# Fitting a nanobody to a helical face of a bacterial chemotaxis protein

Acidic side chains are costly to take out of water, while nonpolar ones favor being covered. This helical site on a bacterial chemotaxis protein sets aspartates and glutamates beside alanines, leucines and aromatic rings, so a binder must accommodate both chemistries at once.

Target sequence: MVTEHRNELNERIDKIEAAYEYMLAYAAQGIESSVGTTQGQEVTAFLHDIETALDGLAGVVTAVAEAKNAEVVDTYRSFIDALETDALKTLGAVRLVLAQGSISSLLIDNLNASIHLRALLTDLFVFDEALK

Starting nanobody sequence: QVQLQESGGGLVQAGGSLKLSCTASGLTDSTVFMGWFRQIARKKREFVASISIRYDIENYLDSVKGRFIISRDDAKNTLYLQMNSLKPEDTAVYYCAAIDPGSPSPFLDGSGYWGQGTQVTVSS

Computed backbone of the complex, before any changes:
Amino acid sequence: MVTEHRNELNERIDKIEAAYEYMLAYAAQGIESSVGTTQGQEVTAFLHDIETALDGLAGVVTAVAEAKNAEVVDTYRSFIDALETDALKTLGAVRLVLAQGSISSLLIDNLNASIHLRALLTDLFVFDEALK
Amino acid sequence: QVQLQESGGGLVQAGGSLKLSCTASGLTDSTVFMGWFRQIARKKREFVASISIRYDIENYLDSVKGRFIISRDDAKNTLYLQMNSLKPEDTAVYYCAAIDPGSPSPFLDGSGYWGQGTQVTVSS
């Protein structure tokens, strides 16, 4: 039971982190237009992976906390609410990027630097370490 | 302090090979990305290859795919670029670069950690 929820969380974290690492490489490549390129297809797929990983993420985090110690999950509620907010902000930024007709390396560079994505990654790392 | 030092450049005939090395010091466990860039005189620095540290995601400039191989040796804190089937258009100064999560500036504006470069010259 703990392993099931932990595995789901780990899969979502891996998707987000792998996408982030690819987006760093995309930003480094100096691409001015993604239209008709393999790199544009790949970055778009990774951005959709982030969307998928964020769907219901606070519920997965809550389930991991409950499986660890259901009696203290209310203690974690303020943090889980903050994580959910950061996930929604990240999703908004990702969707803004996906809505463009072309995704330049400069645009991905700005997304990578955004406080929303960095806050989400930090939330996930803090939670993962705290509930080992 | 991150410091990067490239070596292994030189003069080589077309069709030949070279292996570049980049020795790094001051890298932290948070370093997520290392790569090679090159600069032809009076042109913008061009991405060549990269490797991400945690997930081993490799990316290559299209014109070097299949000819260049990026790799690293964590025990020696060294990044490599094996360059095969070299062409005169590969002539450039090659730079090693690194980024960690604490640096919001990407490679595009020249921020990040850079070495001093090593010259590769491919004669026809």
């Amino acid at each position: 039971m703990v392993t099931e929820h932990r595995n789901e969380l780990n899969e979502r974290i891996d998707k987000i982190e792998a996408a982030y690492e690819y987006m760093l490489a995309y930003a480094a490549q100096g691409i001015e237009s993604s239209v008709g390129t393999t790199q544009g297809q790949e970055v778009t797929a990774f951005l959709h992976d982030i969307e998928t990983a964020l769907d219901g993420l606070a519920g997965v985090v809550t389930a991991v906390a409950e499986a660890k110690n259901a009696e203290v999950v209310d203690t974690y509620r303020s943090f889980i609410d903050a994580l959910e907010t950061d996930a929604l902000k990240t999703l908004g930024a990702v969707r803004l990027v996906l809505a463009q007709g072309s995704i330049s390396s400069l645009l991905i560079d700005n997304l990578n630097a955004s406080i929303h994505l960095r806050a989400l990654l930090t939330d996930l790392f803090v939670f993962d370490e705290a509930l080992k | 302090q991150v410091q990067l030092q490239e070596s292994g450049g030189g003069l080589v005939q077309a069709g030949g090979s070279l292996k570049l090395s980049c020795t790094a010091s001051g890298l932290t466990d948070s370093t997520v990305f290392m790569g090679w860039f090159r600069q032809i005189a009076r042109k913008k620095r061009e991405f060549v290859a990269s490797i991400s540290i945690r997930y081993d995601i490799e990316n290559y400039l299209d014109s070097v795919k299949g000819r260049f191989i990026i790799s690293r040796d964590d025990a020696k804190n060294t990044l490599y670029l094996q360059m095969n089937s070299l062409k005169p258009e590969d002539t450039a100064v090659y730079y090693c670069a690194a980024i960690d999560p604490g640096s919001p500036s990407p490679f595009l504006d020249g921020s990040g950690y850079w070495g001093q470069g090593t010259q590769v010259t491919v004669s026809s």

Every structure and binding outcome described here is computed, not measured. Residues are numbered sequentially along each chain, not by an antibody scheme. Each step mutates the reference, meaning the best nanobody design so far.

## CDR1, CDR2 and the helix they face

What does Phe33→Asn do in CDR1?

Predicted affinity falls sharply, and the starting design remains the reference. Phe33 covers target Leu24, Ala25 and Ala28, whereas with asparagine the nanobody cannot be placed reliably. A small polar amide is probably a poor substitute for a ring on this nonpolar patch.

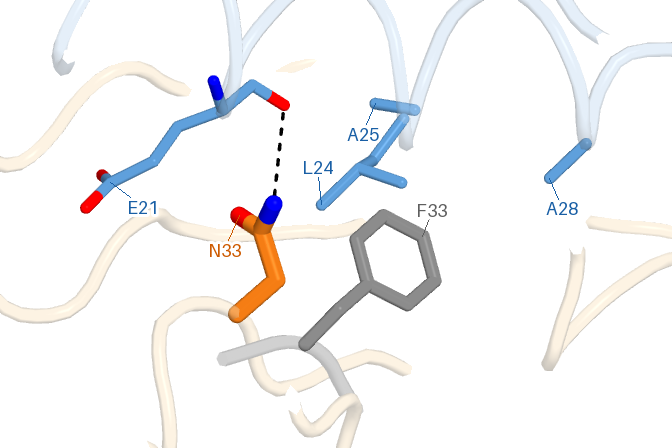
Phe33→Asn, with the old side chain gray, the new one orange, and target Glu21, Leu24, Ala25 and Ala28 blue. Here and below, any dashes link polar atoms that lie close in one sampled model; the text goes by what most predictions agree on, which may be fewer bonds.

How does Tyr55→Phe fare in CDR2?

It is predicted to be beneficial and enters the reference. Phenylalanine gives up hydrogen bonds to target Asp14 and Glu17 but still lies against both, along with Ala18 and Glu21, and keeps the backbone hydrogen bond to Glu21. The hydroxyl's bonds may not have repaid the cost of shedding water.

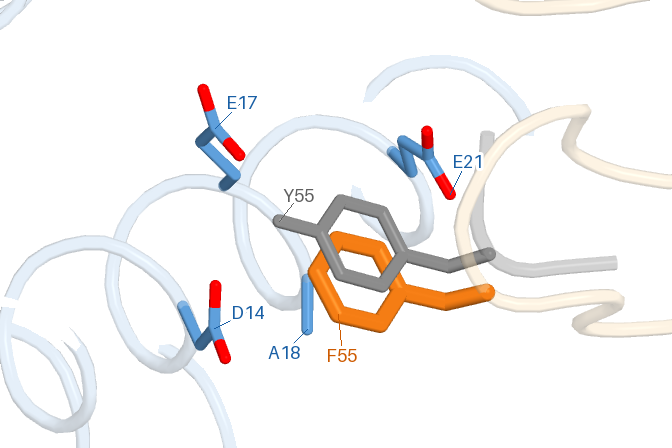
Tyr55→Phe beside target Asp14, Glu17, Ala18 and Glu21.

What follows from Val32→Tyr/Phe55→Leu?

Predicted affinity is lower, so neither mutation is kept. Tyr32 trades valine's contact with target Leu24 for Glu17, Tyr20, Glu21 and Phe125, hydrogen-bonding to Glu17. Leu55 retains only target Ala18, and binder Ile57 loses target Tyr22. Losing the ring at 55 may outweigh the gains, though either mutation could be responsible.

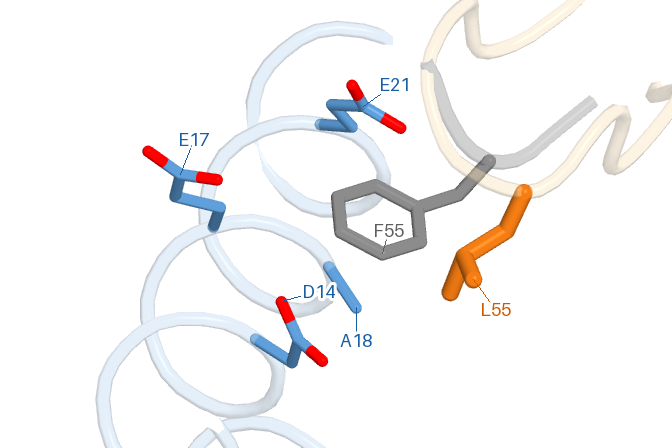
Phe55→Leu with target Asp14, Glu17, Ala18 and Glu21.

What about Arg54→Lys/Pro101→Arg, in CDR2 and CDR3?

Predicted affinity rises, and both join the reference. Lys54 forms salt bridges with target Asp14 and Glu17, where arginine reached only Glu17, and preserves the backbone bond to Glu21. Position 101 exchanges a backbone bond to target Arg118 for packing against Phe125, while binder Gly102 gains a backbone bond to target Tyr20. Fuller charge pairing plausibly helps, but so might the CDR3 changes.

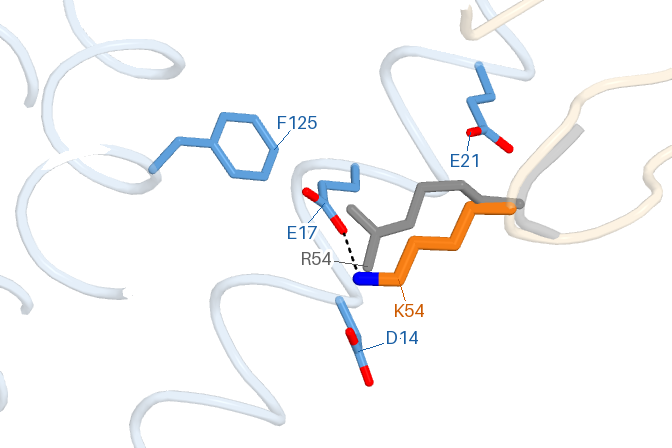
Arg54→Lys near target Asp14, Glu17, Glu21 and Phe125.

How does CDR2 respond to Lys54→Ile/Phe55→Lys?

The predicted effect is negative, and the reference stands. Ile54 merely rests against target Glu17, without the salt bridges or backbone bond. Lys55 pairs with target Asp14 and touches Ala18, but loses the ring's contacts with Glu17 and Glu21 and its own backbone bond. Binder Asp62 also releases target Gln39. Moving the charge along by one residue apparently cannot replace the earlier arrangement.

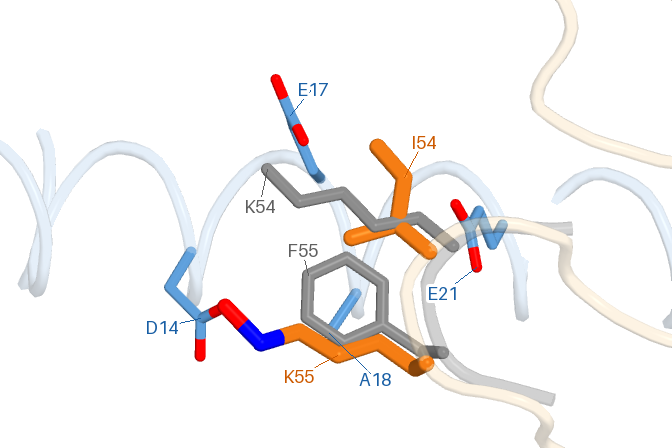
Lys54→Ile/Phe55→Lys facing target Asp14, Glu17, Ala18 and Glu21.

## CDR3 beside target Asp109

Does Leu108→Asn change anything?

It is predicted to be neutral, and leucine stays. Packing against target Leu106 and Asp109 gives way to a hydrogen bond with Asp109, which suggests that the two kinds of contact are worth about the same here.

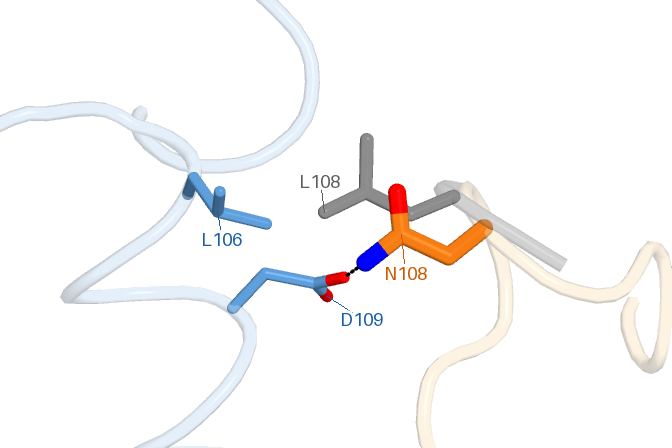
Leu108→Asn next to target Leu106 and Asp109.

## CDR2 around target Glu21 and Tyr22

What comes of Ser52→Thr/Ile53→Leu?

Predicted affinity is higher, making this the new reference. Like serine, Thr52 touches and hydrogen-bonds to target Glu21, which residue 53 only grazes before and after. Binder Phe33 gains contact with target Ala28, while binder Asp62 and Arg101 lose target Gln39 and Phe125, respectively. These contacts do not clearly explain the gain; threonine's branched side chain might steady the loop.

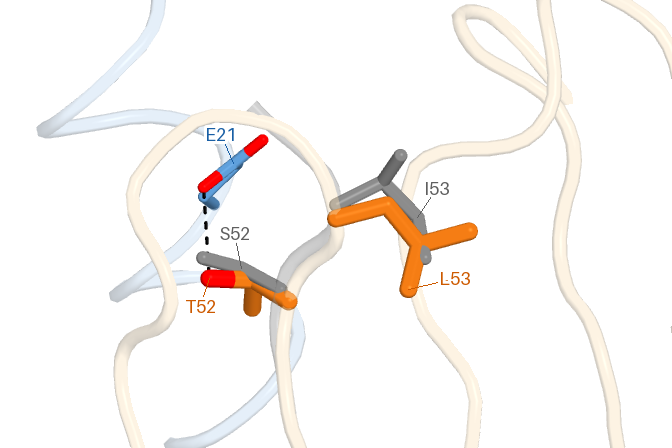
Ser52→Thr/Ile53→Leu alongside target Glu21.

What happens with Ile57→His/Phe107→Ala?

The pair is predicted to be strongly deleterious and is dropped. Residue 57 switches from target Tyr22 to Phe46. In CDR3, Phe107 covers target Ala27, Ala28 and Asp109, but alanine makes no lasting contact. Binder Leu108 also loses its backbone bond to target Asp109, although binder Arg101 regains target Phe125. Removing the ring probably leaves a gap, and histidine may add to the cost.

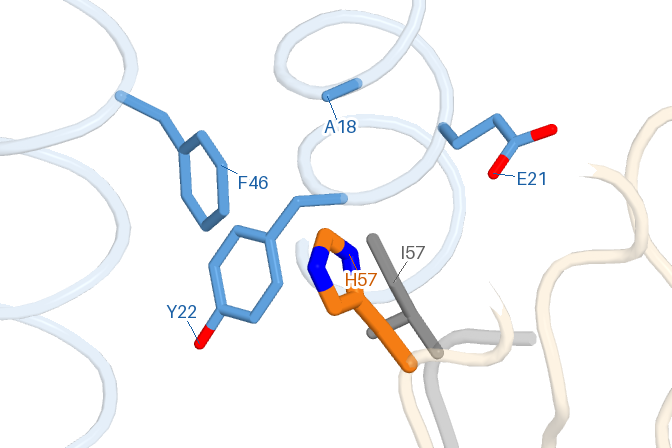
Ile57→His among target Ala18, Glu21, Tyr22 and Phe46.

And with Ile57→His/Ser105→Asn?

Predicted affinity falls, leaving the reference unchanged. His57 touches target Glu21 and Phe46 as well as Tyr22, and binder Arg101 again reaches target Phe125. Residue 105 stays peripheral, brushing target Asp109 and Ala113 as serine and only Ala113 as asparagine. Touching more residues evidently need not mean a better fit.

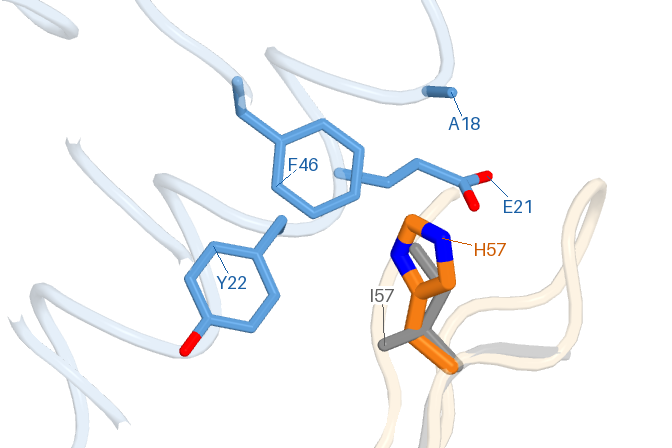
Ile57→His with target Ala18, Glu21, Tyr22 and Phe46.

How does Thr52→Gln affect the design?

The predicted effect is strongly negative, so threonine remains. Glutamine reaches target Tyr22 and bonds to its backbone, but gives up the hydrogen bond to Glu21. Binder Lys54 and Phe55 lose their backbone bonds to that glutamate too, and Phe55 leaves target Asp14. Although binder Val32 now touches target Glu21, the longer side chain seems to disrupt the network around this carboxylate.

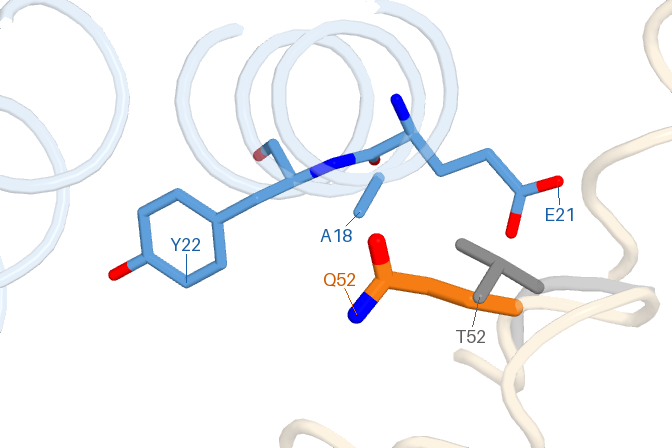
Thr52→Gln near target Ala18, Glu21 and Tyr22.

## The middle of CDR3 and the CDR2 loop

What is the effect of Asp56→Ile/Ser105→Asn?

The pair is predicted to be harmless but brings no gain, and is not adopted. Residue 56 hardly reaches target Glu21 in either form, which may explain why its charge seems dispensable. Asn105 settles against target Ala113, which serine only skims, without evident benefit.

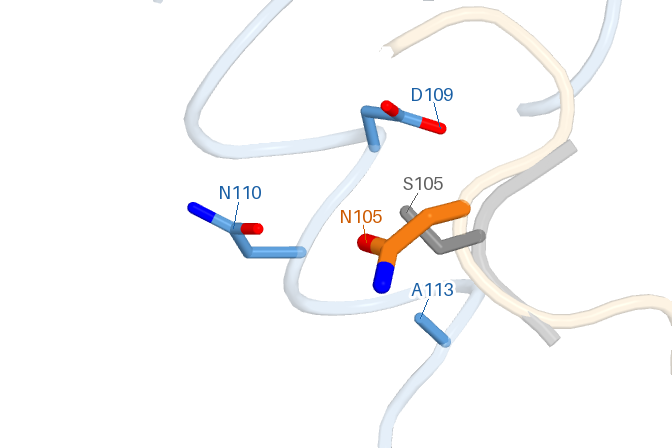
Ser105→Asn beside target Asp109, Asn110 and Ala113.

Where does Leu53→Ala/Pro106→Tyr lead?

Predicted affinity is about the same, and the reference holds. Residue 53 remains at the fringe of target Glu21. Whereas Pro106 scarcely meets target Leu24 and Asp109, tyrosine hydrogen-bonds to Tyr20 and lies against Asn112 and Ala113. Binder Ile57 adds contact with target Glu21, and binder Phe107 a backbone bond to target Asp109. Losing proline's rigidity or leucine's bulk might offset these additions.

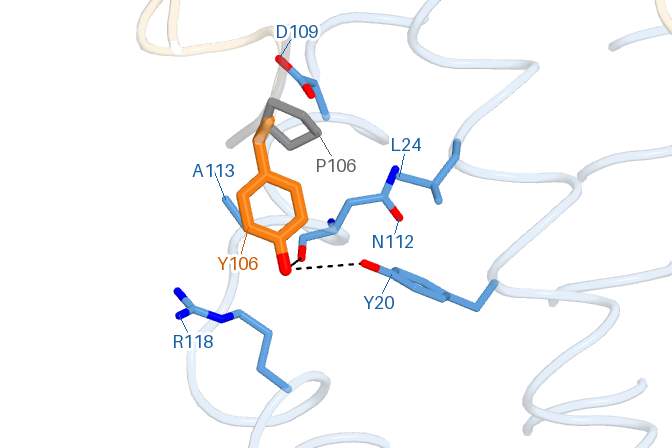
Pro106→Tyr amid target Tyr20, Leu24, Asp109, Asn112, Ala113 and Arg118.

What does Ile57→His do alone?

It is predicted to be harmful, so isoleucine stays. Histidine keeps target Tyr22, adds Glu21 and Phe46, and bonds to the backbone of Ala18, while binder Asn59 loses target Ala25. A polar ring may suit this spot less than an aliphatic chain. That could account for the decline with Ser105→Asn, and suggests that Phe107→Ala deepens the loss in its own pairing.

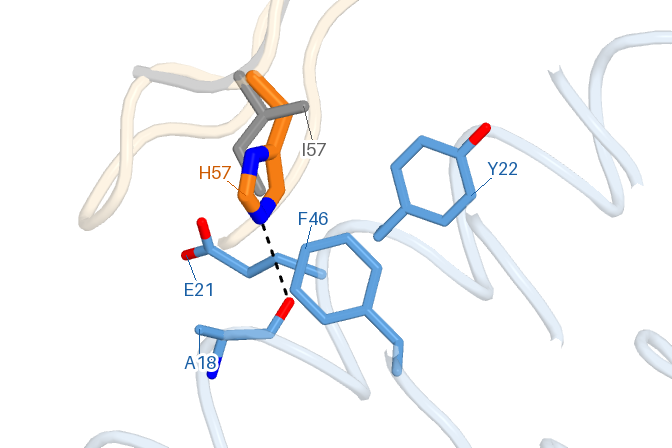
Ile57→His facing target Ala18, Glu21, Tyr22 and Phe46.

How does Thr52→Ser/Pro104→Ser compare?

Predicted affinity is lower, and neither mutation carries forward. Ser52 preserves the contacts with target Glu21, and Ser104 rests on target Ala113, which proline only brushes. Binder Asp62, Arg101 and Ser105 gain contacts, but binder Phe33 loses target Ala28 and binder Leu108 its backbone bond to target Asp109. Both serines could loosen their loops; this step cannot separate their effects.

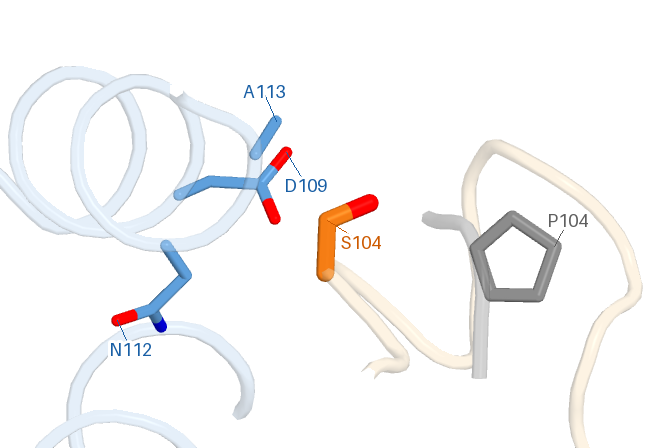
Pro104→Ser near target Asp109, Asn112 and Ala113, with the old binder overlaid on the new pose.

What results from Thr52→Trp/Ser105→Arg?

Predicted affinity falls steeply, and the reference is retained. Trp52 lies against target Glu21, Tyr22 and Ala25 without threonine's hydrogen bond, while Arg105 only grazes target Ala113. The nanobody shifts: its Arg101 pairs with target Glu21, and its Lys54 loses its salt bridges and backbone bond. As with glutamine, excess bulk at 52 is the likely cause, though it is not isolated here.

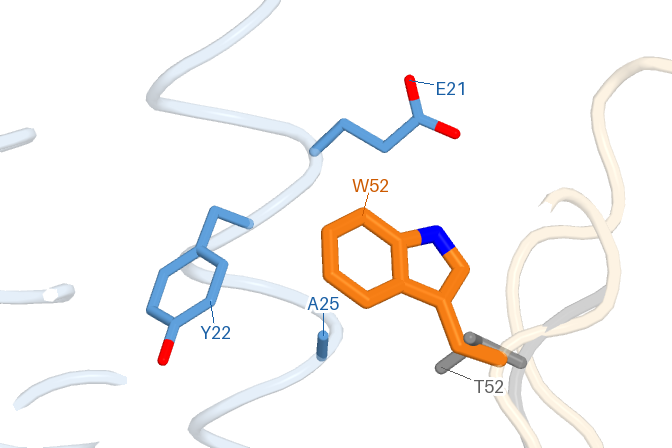
Thr52→Trp by target Glu21, Tyr22 and Ala25, with the old binder superimposed on the new pose.

## The interface as a whole

Which design comes out best?

The one carrying Ser52→Thr/Ile53→Leu/Arg54→Lys/Tyr55→Phe/Pro101→Arg. Its predicted affinity is much higher than the starting design's, and its interface is modelled with confidence.

Final sequence: QVQLQESGGGLVQAGGSLKLSCTASGLTDSTVFMGWFRQIARKKREFVASITLKFDIENYLDSVKGRFIISRDDAKNTLYLQMNSLKPEDTAVYYCAAIDRGSPSPFLDGSGYWGQGTQVTVSS

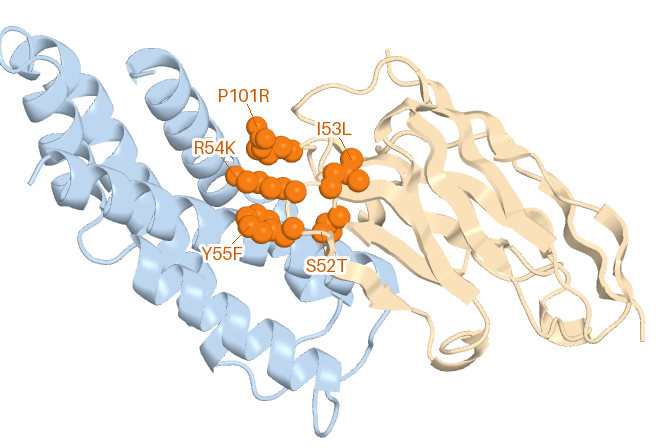
The final complex, with the target pale blue, the binder pale orange and side chains that differ from the start as orange spheres.

What does this target want from a binder?

The predictions favor aromatic cover around target Ala28, supplied by binder Phe33 and Phe107 alongside the untested framework residues Phe37 and Phe47. Opposite target Asp14, Glu17 and Glu21, they favor a compact hydrogen-bonding threonine at 52, a positive lysine at 54 and phenylalanine at 55, with the loop's backbone bonds intact. Aliphatic Ile57 is preferred to histidine against target Tyr22. In CDR3, Arg101 and Gly102 meet target Tyr20, while position 108 accepts leucine or asparagine. Binder positions 53, 56, 105 and 106 appear tolerant, though they change only in paired mutations.

The predictions argue against replacing the rings at 33, 55 or 107, putting a long or bulky residue at 52, and adding contacts at the expense of the hydrogen bonds around target Glu21.